# A nanobody against a Roseibium Gp49 family protein

Target, a Gp49 family protein from Roseibium, possibly a single domain: MRANEGEVDQMIEREIFHHYPGSTVVGCVLVTGFGYQAHGFSIAGDPDGFDLERGMEIARRNARCRLNGLEAYCRLKEKVEIR

Starting binder, a 126-residue nanobody: QVQLVESGGGPVEAGGSLRLSCAASGRTLDDYDLAWFRQAPGKEREFLSVLYWSSGRTSIADSVKGRFTMSRDPAKITVYLQMNGLKPEDTAVYYCAARKVVGVYYGYRPKGYDDWGQGTQVTVSS

Here is the predicted structure of the unmutated complex.
Amino acid sequence: MRANEGEVDQMIEREIFHHYPGSTVVGCVLVTGFGYQAHGFSIAGDPDGFDLERGMEIARRNARCRLNGLEAYCRLKEKVEIR
Amino acid sequence: QVQLVESGGGPVEAGGSLRLSCAASGRTLDDYDLAWFRQAPGKEREFLSVLYWSSGRTSIADSVKGRFTMSRDPAKITVYLQMNGLKPEDTAVYYCAARKVVGVYYGYRPKGYDDWGQGTQVTVSS
């Protein structure tokens, strides 16, 4: 269910990144225009391999995947519910 | 699982150049890191370079910075290691390795990589 990647991107209003001090953890929050916020994280498995840009790429991807999953769920639920 | 096949090794004179290739197959590489390692006789595998397939960005070990460069051809699903100014101490078996990255990534250690090629021999004569 990845044909509508552009629709998910249109929902995103802001991207927030944070590197947790003293760790290799980078977090990303994607804020939608309708109030929902999706998060994702990345971790370098070895401290010497830490790369902030790489961590941000992975964290964003994981947050975006969460939005894609929710979008697909909502579309399926709408088709099943009859009022 | 990604299948990796290295090529381009062989004998070369000191000061010469070689370009190694690693062709990947079996699955898409969207979330993969691909790396070059080498192993000289009697030594442990040494990290040389990593390429993050999602962005095309690379990182190079300090020991070969300025002499070795990693790149890719997305259409051929292939990564390359360009080696210049080769020295006899560069003699080793060169390996291509791959890792699918979900949330934890590794840059430098062989244990962080799940798929490995068979290796290609580079021999630098004095």
């Amino acid at each position: 269910m990845r044909a509508n990647e552009g629709e998910v991107d249109q929902m995103i209003e802001r991207e927030i990144f944070h590197h947790y001090p003293g760790s290799t953890v980078v977090g990303c929050v994607l804020v939608t225009g309708f109030g929902y916020q999706a998060h994702g994280f990345s971790i370098a498995g070895d401290p010497d391999g830490f790369d902030l840009e790489r961590g941000m790429e992975i964290a964003r991807r994981n947050a975006r995947c969460r939005l894609n999953g929710l979008e697909a769920y909502c579309r399926l639920k709408e088709k099943v519910e009859i009022r | 699982q990604v299948q990796l096949v290295e090529s381009g090794g062989g004998p070369v004179e000191a000061g010469g150049s070689l370009r190694l290739s690693c062709a990947a197959s079996g699955r898409t590489l969207d979330d993969y890191d691909l790396a070059w390692f080498r192993q000289a006789p009697g030594k442990e595998r040494e990290f040389l370079s990593v390429l993050y397939w999602s962005s095309g960005r690379t990182s190079i070990a300090d020991s070969v910075k300025g002499r070795f460069t990693m790149s890719r051809d997305p259409a051929k699903i292939t990564v390359y290691l360009q080696m210049n100014g080769l020295k006899p101490e560069d003699t080793a078996v060169y390996y291509c390795a791959a890792r699918k990255v979900v949330g934890v990534y590794y840059g430098y250690r062989p244990k962080g990589y799940d798929d490995w090629g068979q290796g290609t021999q580079v021999t630098v004569s004095s």

The site covered a strand of the target (F41 to I43), a loop with a short helical turn (A44 to D51), and a helix carrying E53, R54, E57, I58, R61 and N62. All structures and outcomes here came from prediction, and no binding was measured.

Numbering is sequential along each chain and follows no antibody scheme. Each round mutated the reference, the best binder up to that point, and was compared with it.

## Across the three CDRs

Round 1 made G103P/R109F in CDR3. The starting binder could not be placed reliably on the target, so neither old residue had known partners. Computed binding went down, and the placement stayed uncertain.

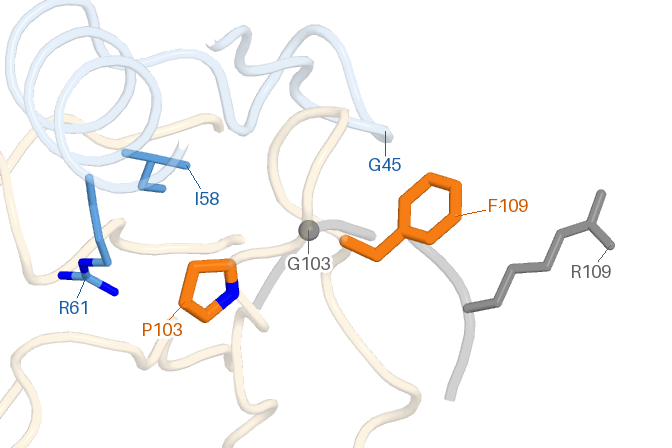
G103P/R109F with target G45, I58 and R61, the old binder laid onto the new pose; old side chains are gray, new ones orange and target residues blue. Here and below, any dashes link polar atoms that lie close in one sampled model; the text goes by what most predictions agree on, which may be fewer bonds.

In round 2, S55T added a methyl group to a CDR2 serine with no assignable contacts. Predicted binding was essentially unchanged, and the docking remained unresolved.

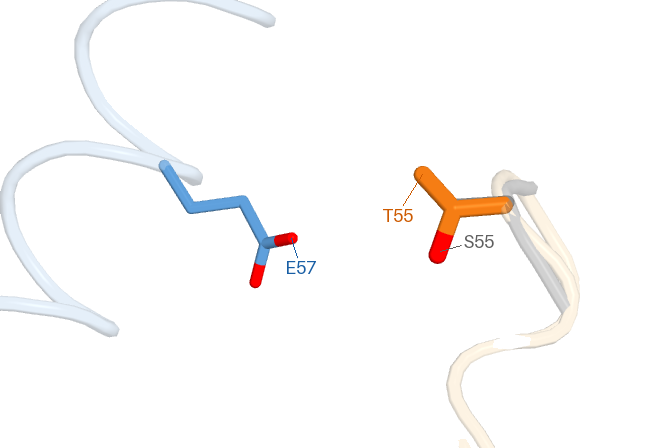
S55T with target E57, the old binder laid onto the new pose.

Round 3 paired a different positive side chain in CDR2 with a smaller hydrophobic one in CDR3, R57K/V104A. The result was a predicted loss, with no dependable structure to explain it.

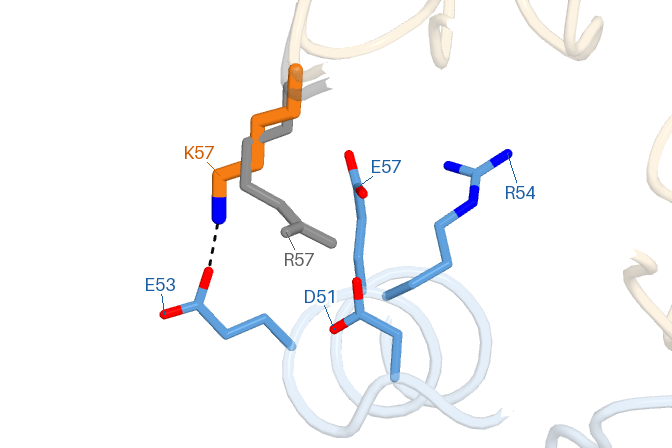
R57K with target D51, E53, R54 and E57.

V102Y/Y105R, in round 4, added one aromatic ring to CDR3 and replaced another with a charge. The modelled interface deteriorated, and contacts were unclear both before and after.

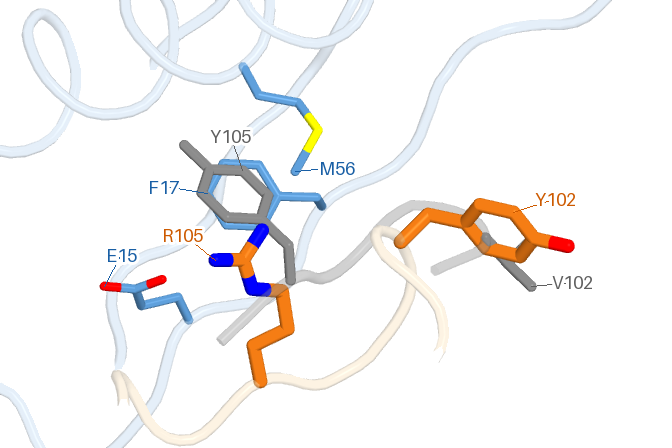
V102Y/Y105R with target E15, F17 and M56, the old binder laid onto the new pose.

Round 5 put flexible methionines into CDR1 and CDR2 with Y32M/S55M. Computed binding fell, again without a trustworthy pose.

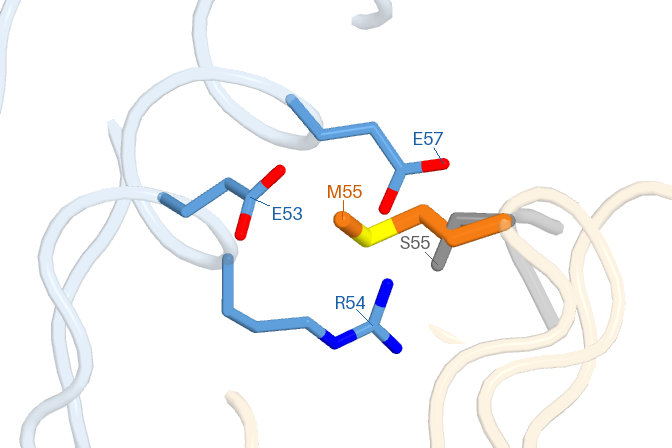
S55M with target E53, R54 and E57.

Round 6 tried G103L/Y108N, enlarging one CDR3 residue and shrinking another. This was a predicted loss with no settled contacts, so the starting binder remained the reference.

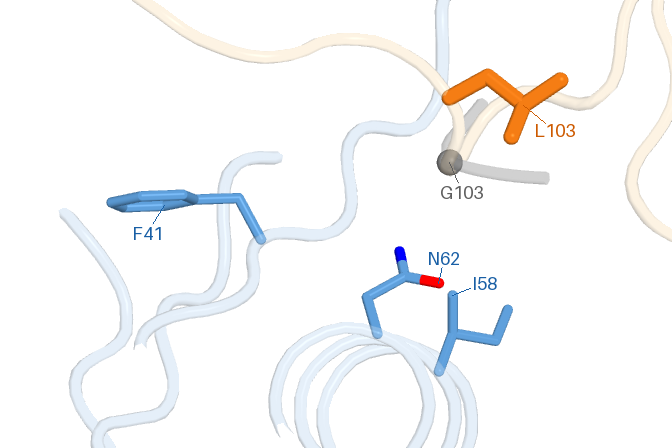
G103L with target F41, I58 and N62.

Round 7 introduced opposite charges, S59R/V102D, at CDR2 and CDR3 positions whose partners were still unknown. The modelled interface improved, and this design became the reference. A defined pose emerged, with binder R59 forming salt bridges to target D51 and E53, while binder D102 only grazed target N62. Arginine meeting an acidic patch is the more plausible explanation, although the mutations were not separated.

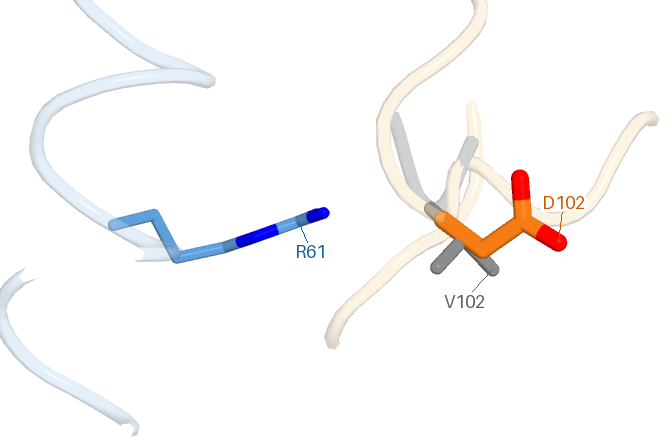
V102D with target R61.

## The helix face around target R54 and R61

In round 8, D31F replaced a CDR1 aspartate that formed a salt bridge with target R61. Computed binding held about level, and the mutation was not kept. The phenylalanine lay against the same arginine, so packing may have made up for the lost charge pair.

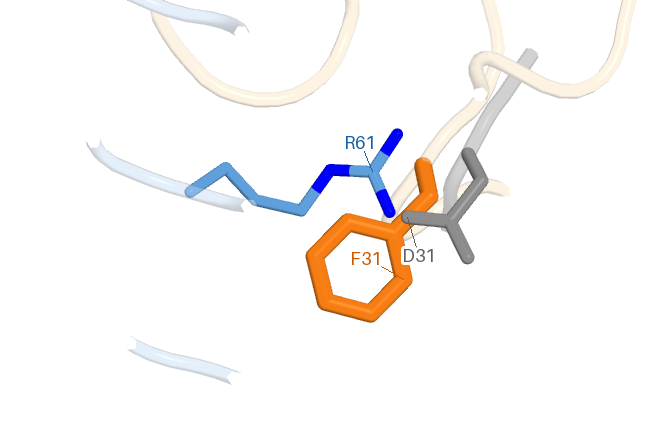
D31F with target R61.

Round 9 tested Y52N in CDR2, where the tyrosine hydrogen-bonded to target D51 and leaned on target R54. A predicted loss followed, and the pose became uncertain. Asparagine can hydrogen-bond, but probably lacked the reach and flat surface to serve both partners.

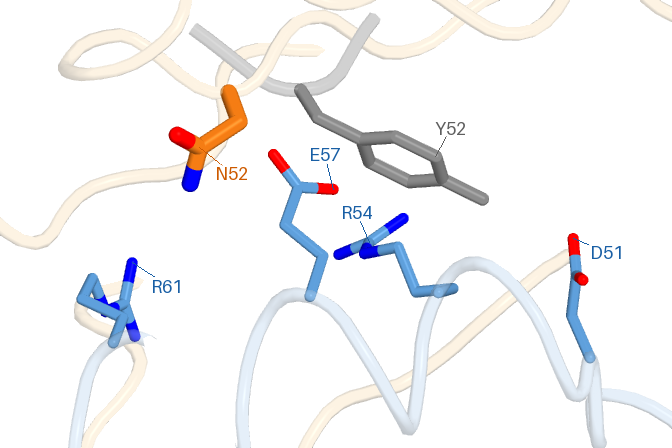
Y52N with target D51, R54, E57 and R61.

Round 10 combined S54E/V104M. The CDR2 serine had only brushed target R54, and the CDR3 valine had made slight contact with target I43 and G45. Computed binding went up, and both mutations joined the reference.

Binder E54 formed salt bridges with target R54 and R61 and rested against the latter, while binder M104 packed against target I43 and G45. Elsewhere, binder S55 gained a hydrogen bond to target E57, and binder R109 lost a salt bridge to target D48. Both longer side chains appeared to reach chemically suitable partners, so either could have contributed.

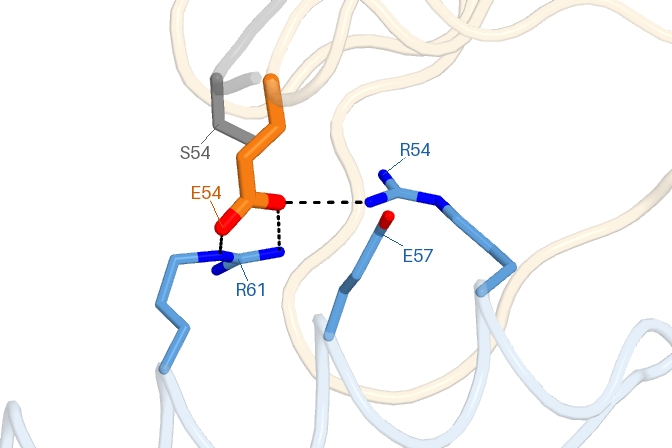
S54E with target R54, E57 and R61.

## CDR3 along the target's strand and loop

Round 11 made D33F/Y105R. Binder D33, in CDR1, had a salt bridge with target R54. Binder Y105 lay against target I43, A44, R54, G55 and I58, paired its backbone with that of I43 and G45, and hydrogen-bonded to the backbone of D51. The modelled interface deteriorated sharply, leaving no reliable pose. Losing the salt bridge, putting a charge into a largely nonpolar pocket, or both could account for this.

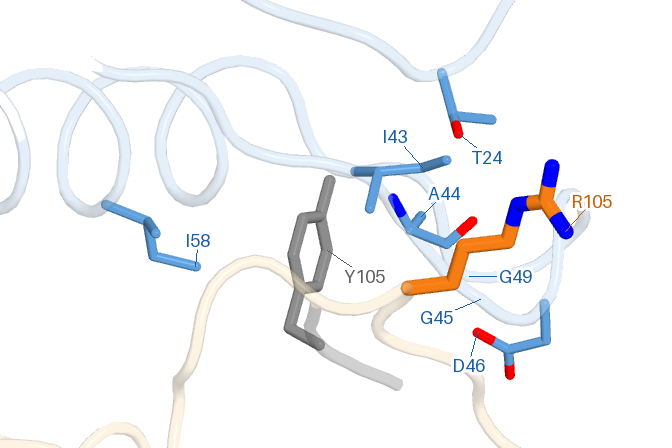
Y105R with target T24, I43, A44, G45, D46, G49 and I58, the variant laid onto the earlier design's pose.

Y52L/Y106P, in round 12, removed two binder tyrosines: Y52, which touched target D51 and R54, and Y106, which rested on target G45 and D46. The predicted loss was large, and the binder could no longer be placed with confidence. Leucine cannot make the side-chain hydrogen bond, and proline may have distorted CDR3, but their effects could not be told apart.

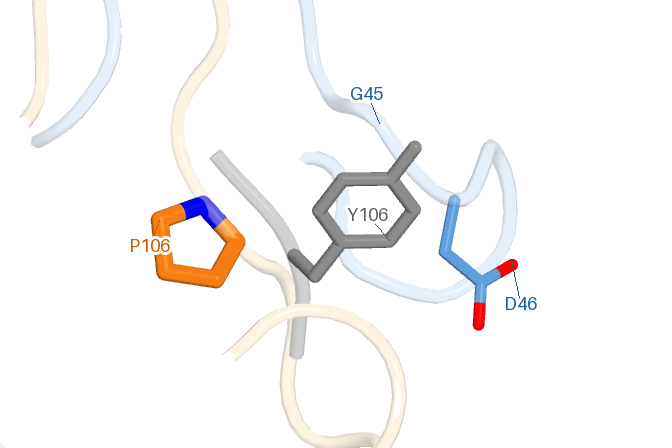
Y106P with target G45 and D46.

Round 13 tested Y108R. This CDR3 tyrosine hydrogen-bonded through its backbone to target D46 and packed against target D48 and G49. Computed binding rose substantially, giving a new reference.

The arginine kept the backbone bond and the G49 contact. Binder Y52 added packing on target D51, and binder M104 reached target F41. Binder R59 recovered a salt bridge to target E53 that had lapsed, while giving up a hydrogen bond to the backbone of target G49. CDR3 also sat differently, with Y106 in the pocket that Y105 had occupied. A positive charge may suit this acidic target loop, but R108 formed no salt bridge itself, so its benefit may have been indirect.

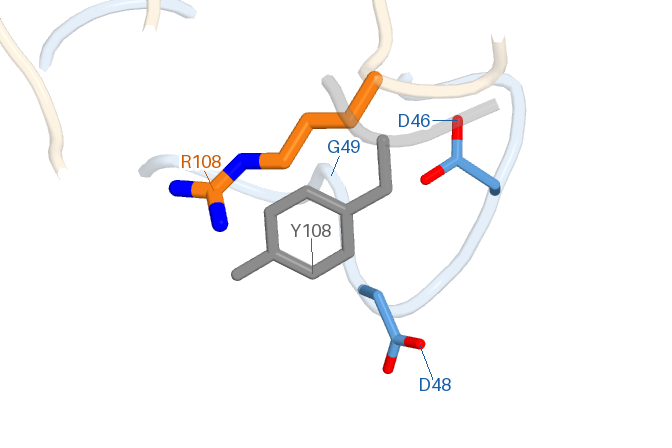
Y108R with target D46, D48 and G49.

Round 14 made R59G/Y106M. Binder R59 held the salt bridges to target D51 and E53. Binder Y106 filled the pocket lined by target I43, A44, R54, G55 and I58, with backbone pairing to I43 and G45 and a hydrogen bond to the D51 backbone. The outcome was a large predicted loss.

The glycine had no lasting contact, the methionine packed only on target G45, and the pose shifted. Binder R57 picked up target D51, but binder M104 lost its hold on target F41 and its backbone pairing with I43. Two likely anchors had gone at once, so neither could be singled out.

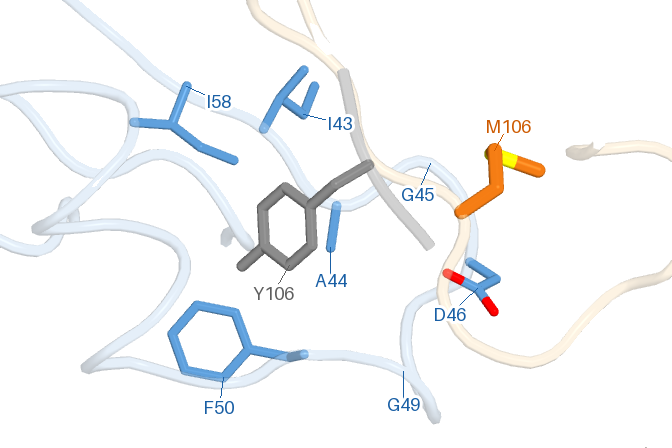
Y106M with target I43, A44, G45, D46, G49, F50 and I58.

Round 15 returned to G103P/R109F, now with binder G103 hydrogen-bonding through its backbone to target N62 and binder R109 resting on target D46. Computed binding dropped steeply, and the pose lost definition. Proline restricts the backbone and has no amide hydrogen, while phenylalanine removes a positive charge beside an acidic loop. Either might also explain the predicted loss in round 1.

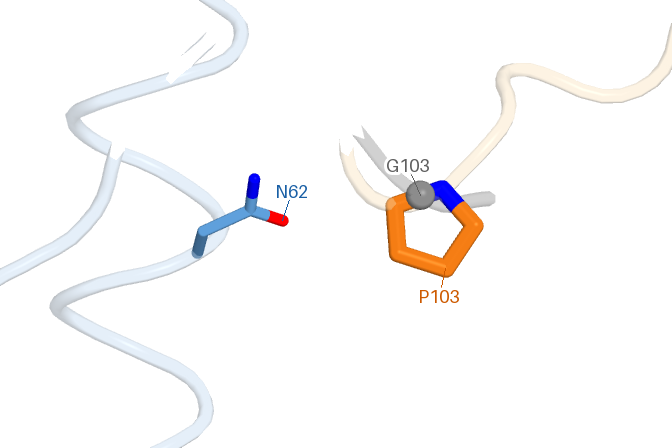
G103P with target N62.

Round 16 exchanged aromatic rings with Y52F/Y106W, at the binder tyrosine touching target D51 and R54 and the one filling the pocket. The modelled interface deteriorated greatly. Binder F52 still packed on target R54 but lost D51. Binder W106 kept the backbone pairing and much of the pocket, adding packing on target F50 and D51, but lost packing on I43 and the hydrogen bond to the D51 backbone. The two missing hydroxyls may have mattered, as may tryptophan's bulk.

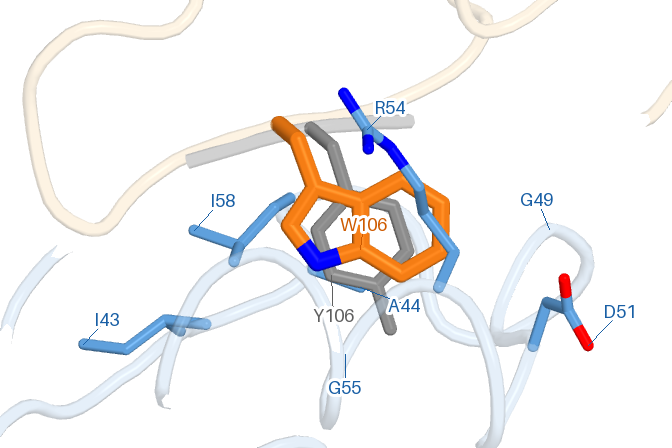
Y106W with target I43, A44, G49, D51, R54, G55 and I58.

## The whole complex

The best design came from round 13 and carried S54E/S59R/V102D/V104M/Y108R. It represented a large predicted gain over the start, with moderate confidence in the modelled interface.

Its sequence: QVQLVESGGGPVEAGGSLRLSCAASGRTLDDYDLAWFRQAPGKEREFLSVLYWESGRTRIADSVKGRFTMSRDPAKITVYLQMNGLKPEDTAVYYCAARKVDGMYYGRRPKGYDDWGQGTQVTVSS

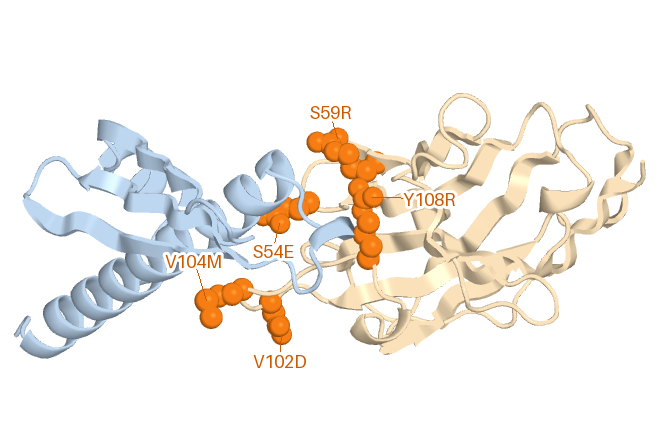
The final complex, with the target pale blue, the binder pale orange and side chains that differ from the start as orange spheres.

## What the target wants

The predictions favored matching charges along the target's helix. Acidic binder residues D33 and E54 faced target R54, with E54 also reaching R61. Binder arginines R57 and R59 served the acidic patch of target D51, E53 and E57, and a tyrosine at binder position 52 spanned target D51 and R54.

In CDR3, they favored backbone pairing with target I43 and G45, a tyrosine at 106 in the pocket between strand and helix, and a hydrophobic residue such as M104 against target F41 and I43. Arginine at 108, beside the acidic loop, gave the only predicted gain traced to a single mutation. Binder D102 had no clear role, and position 31 tolerated aspartate or phenylalanine.

The predictions disfavored replacing binder Y52, Y105 or Y106, putting proline into CDR3, and removing the charges at binder positions 33, 59 or 109. Of these, only Y52N was tested alone, so the other warnings rest on paired mutations.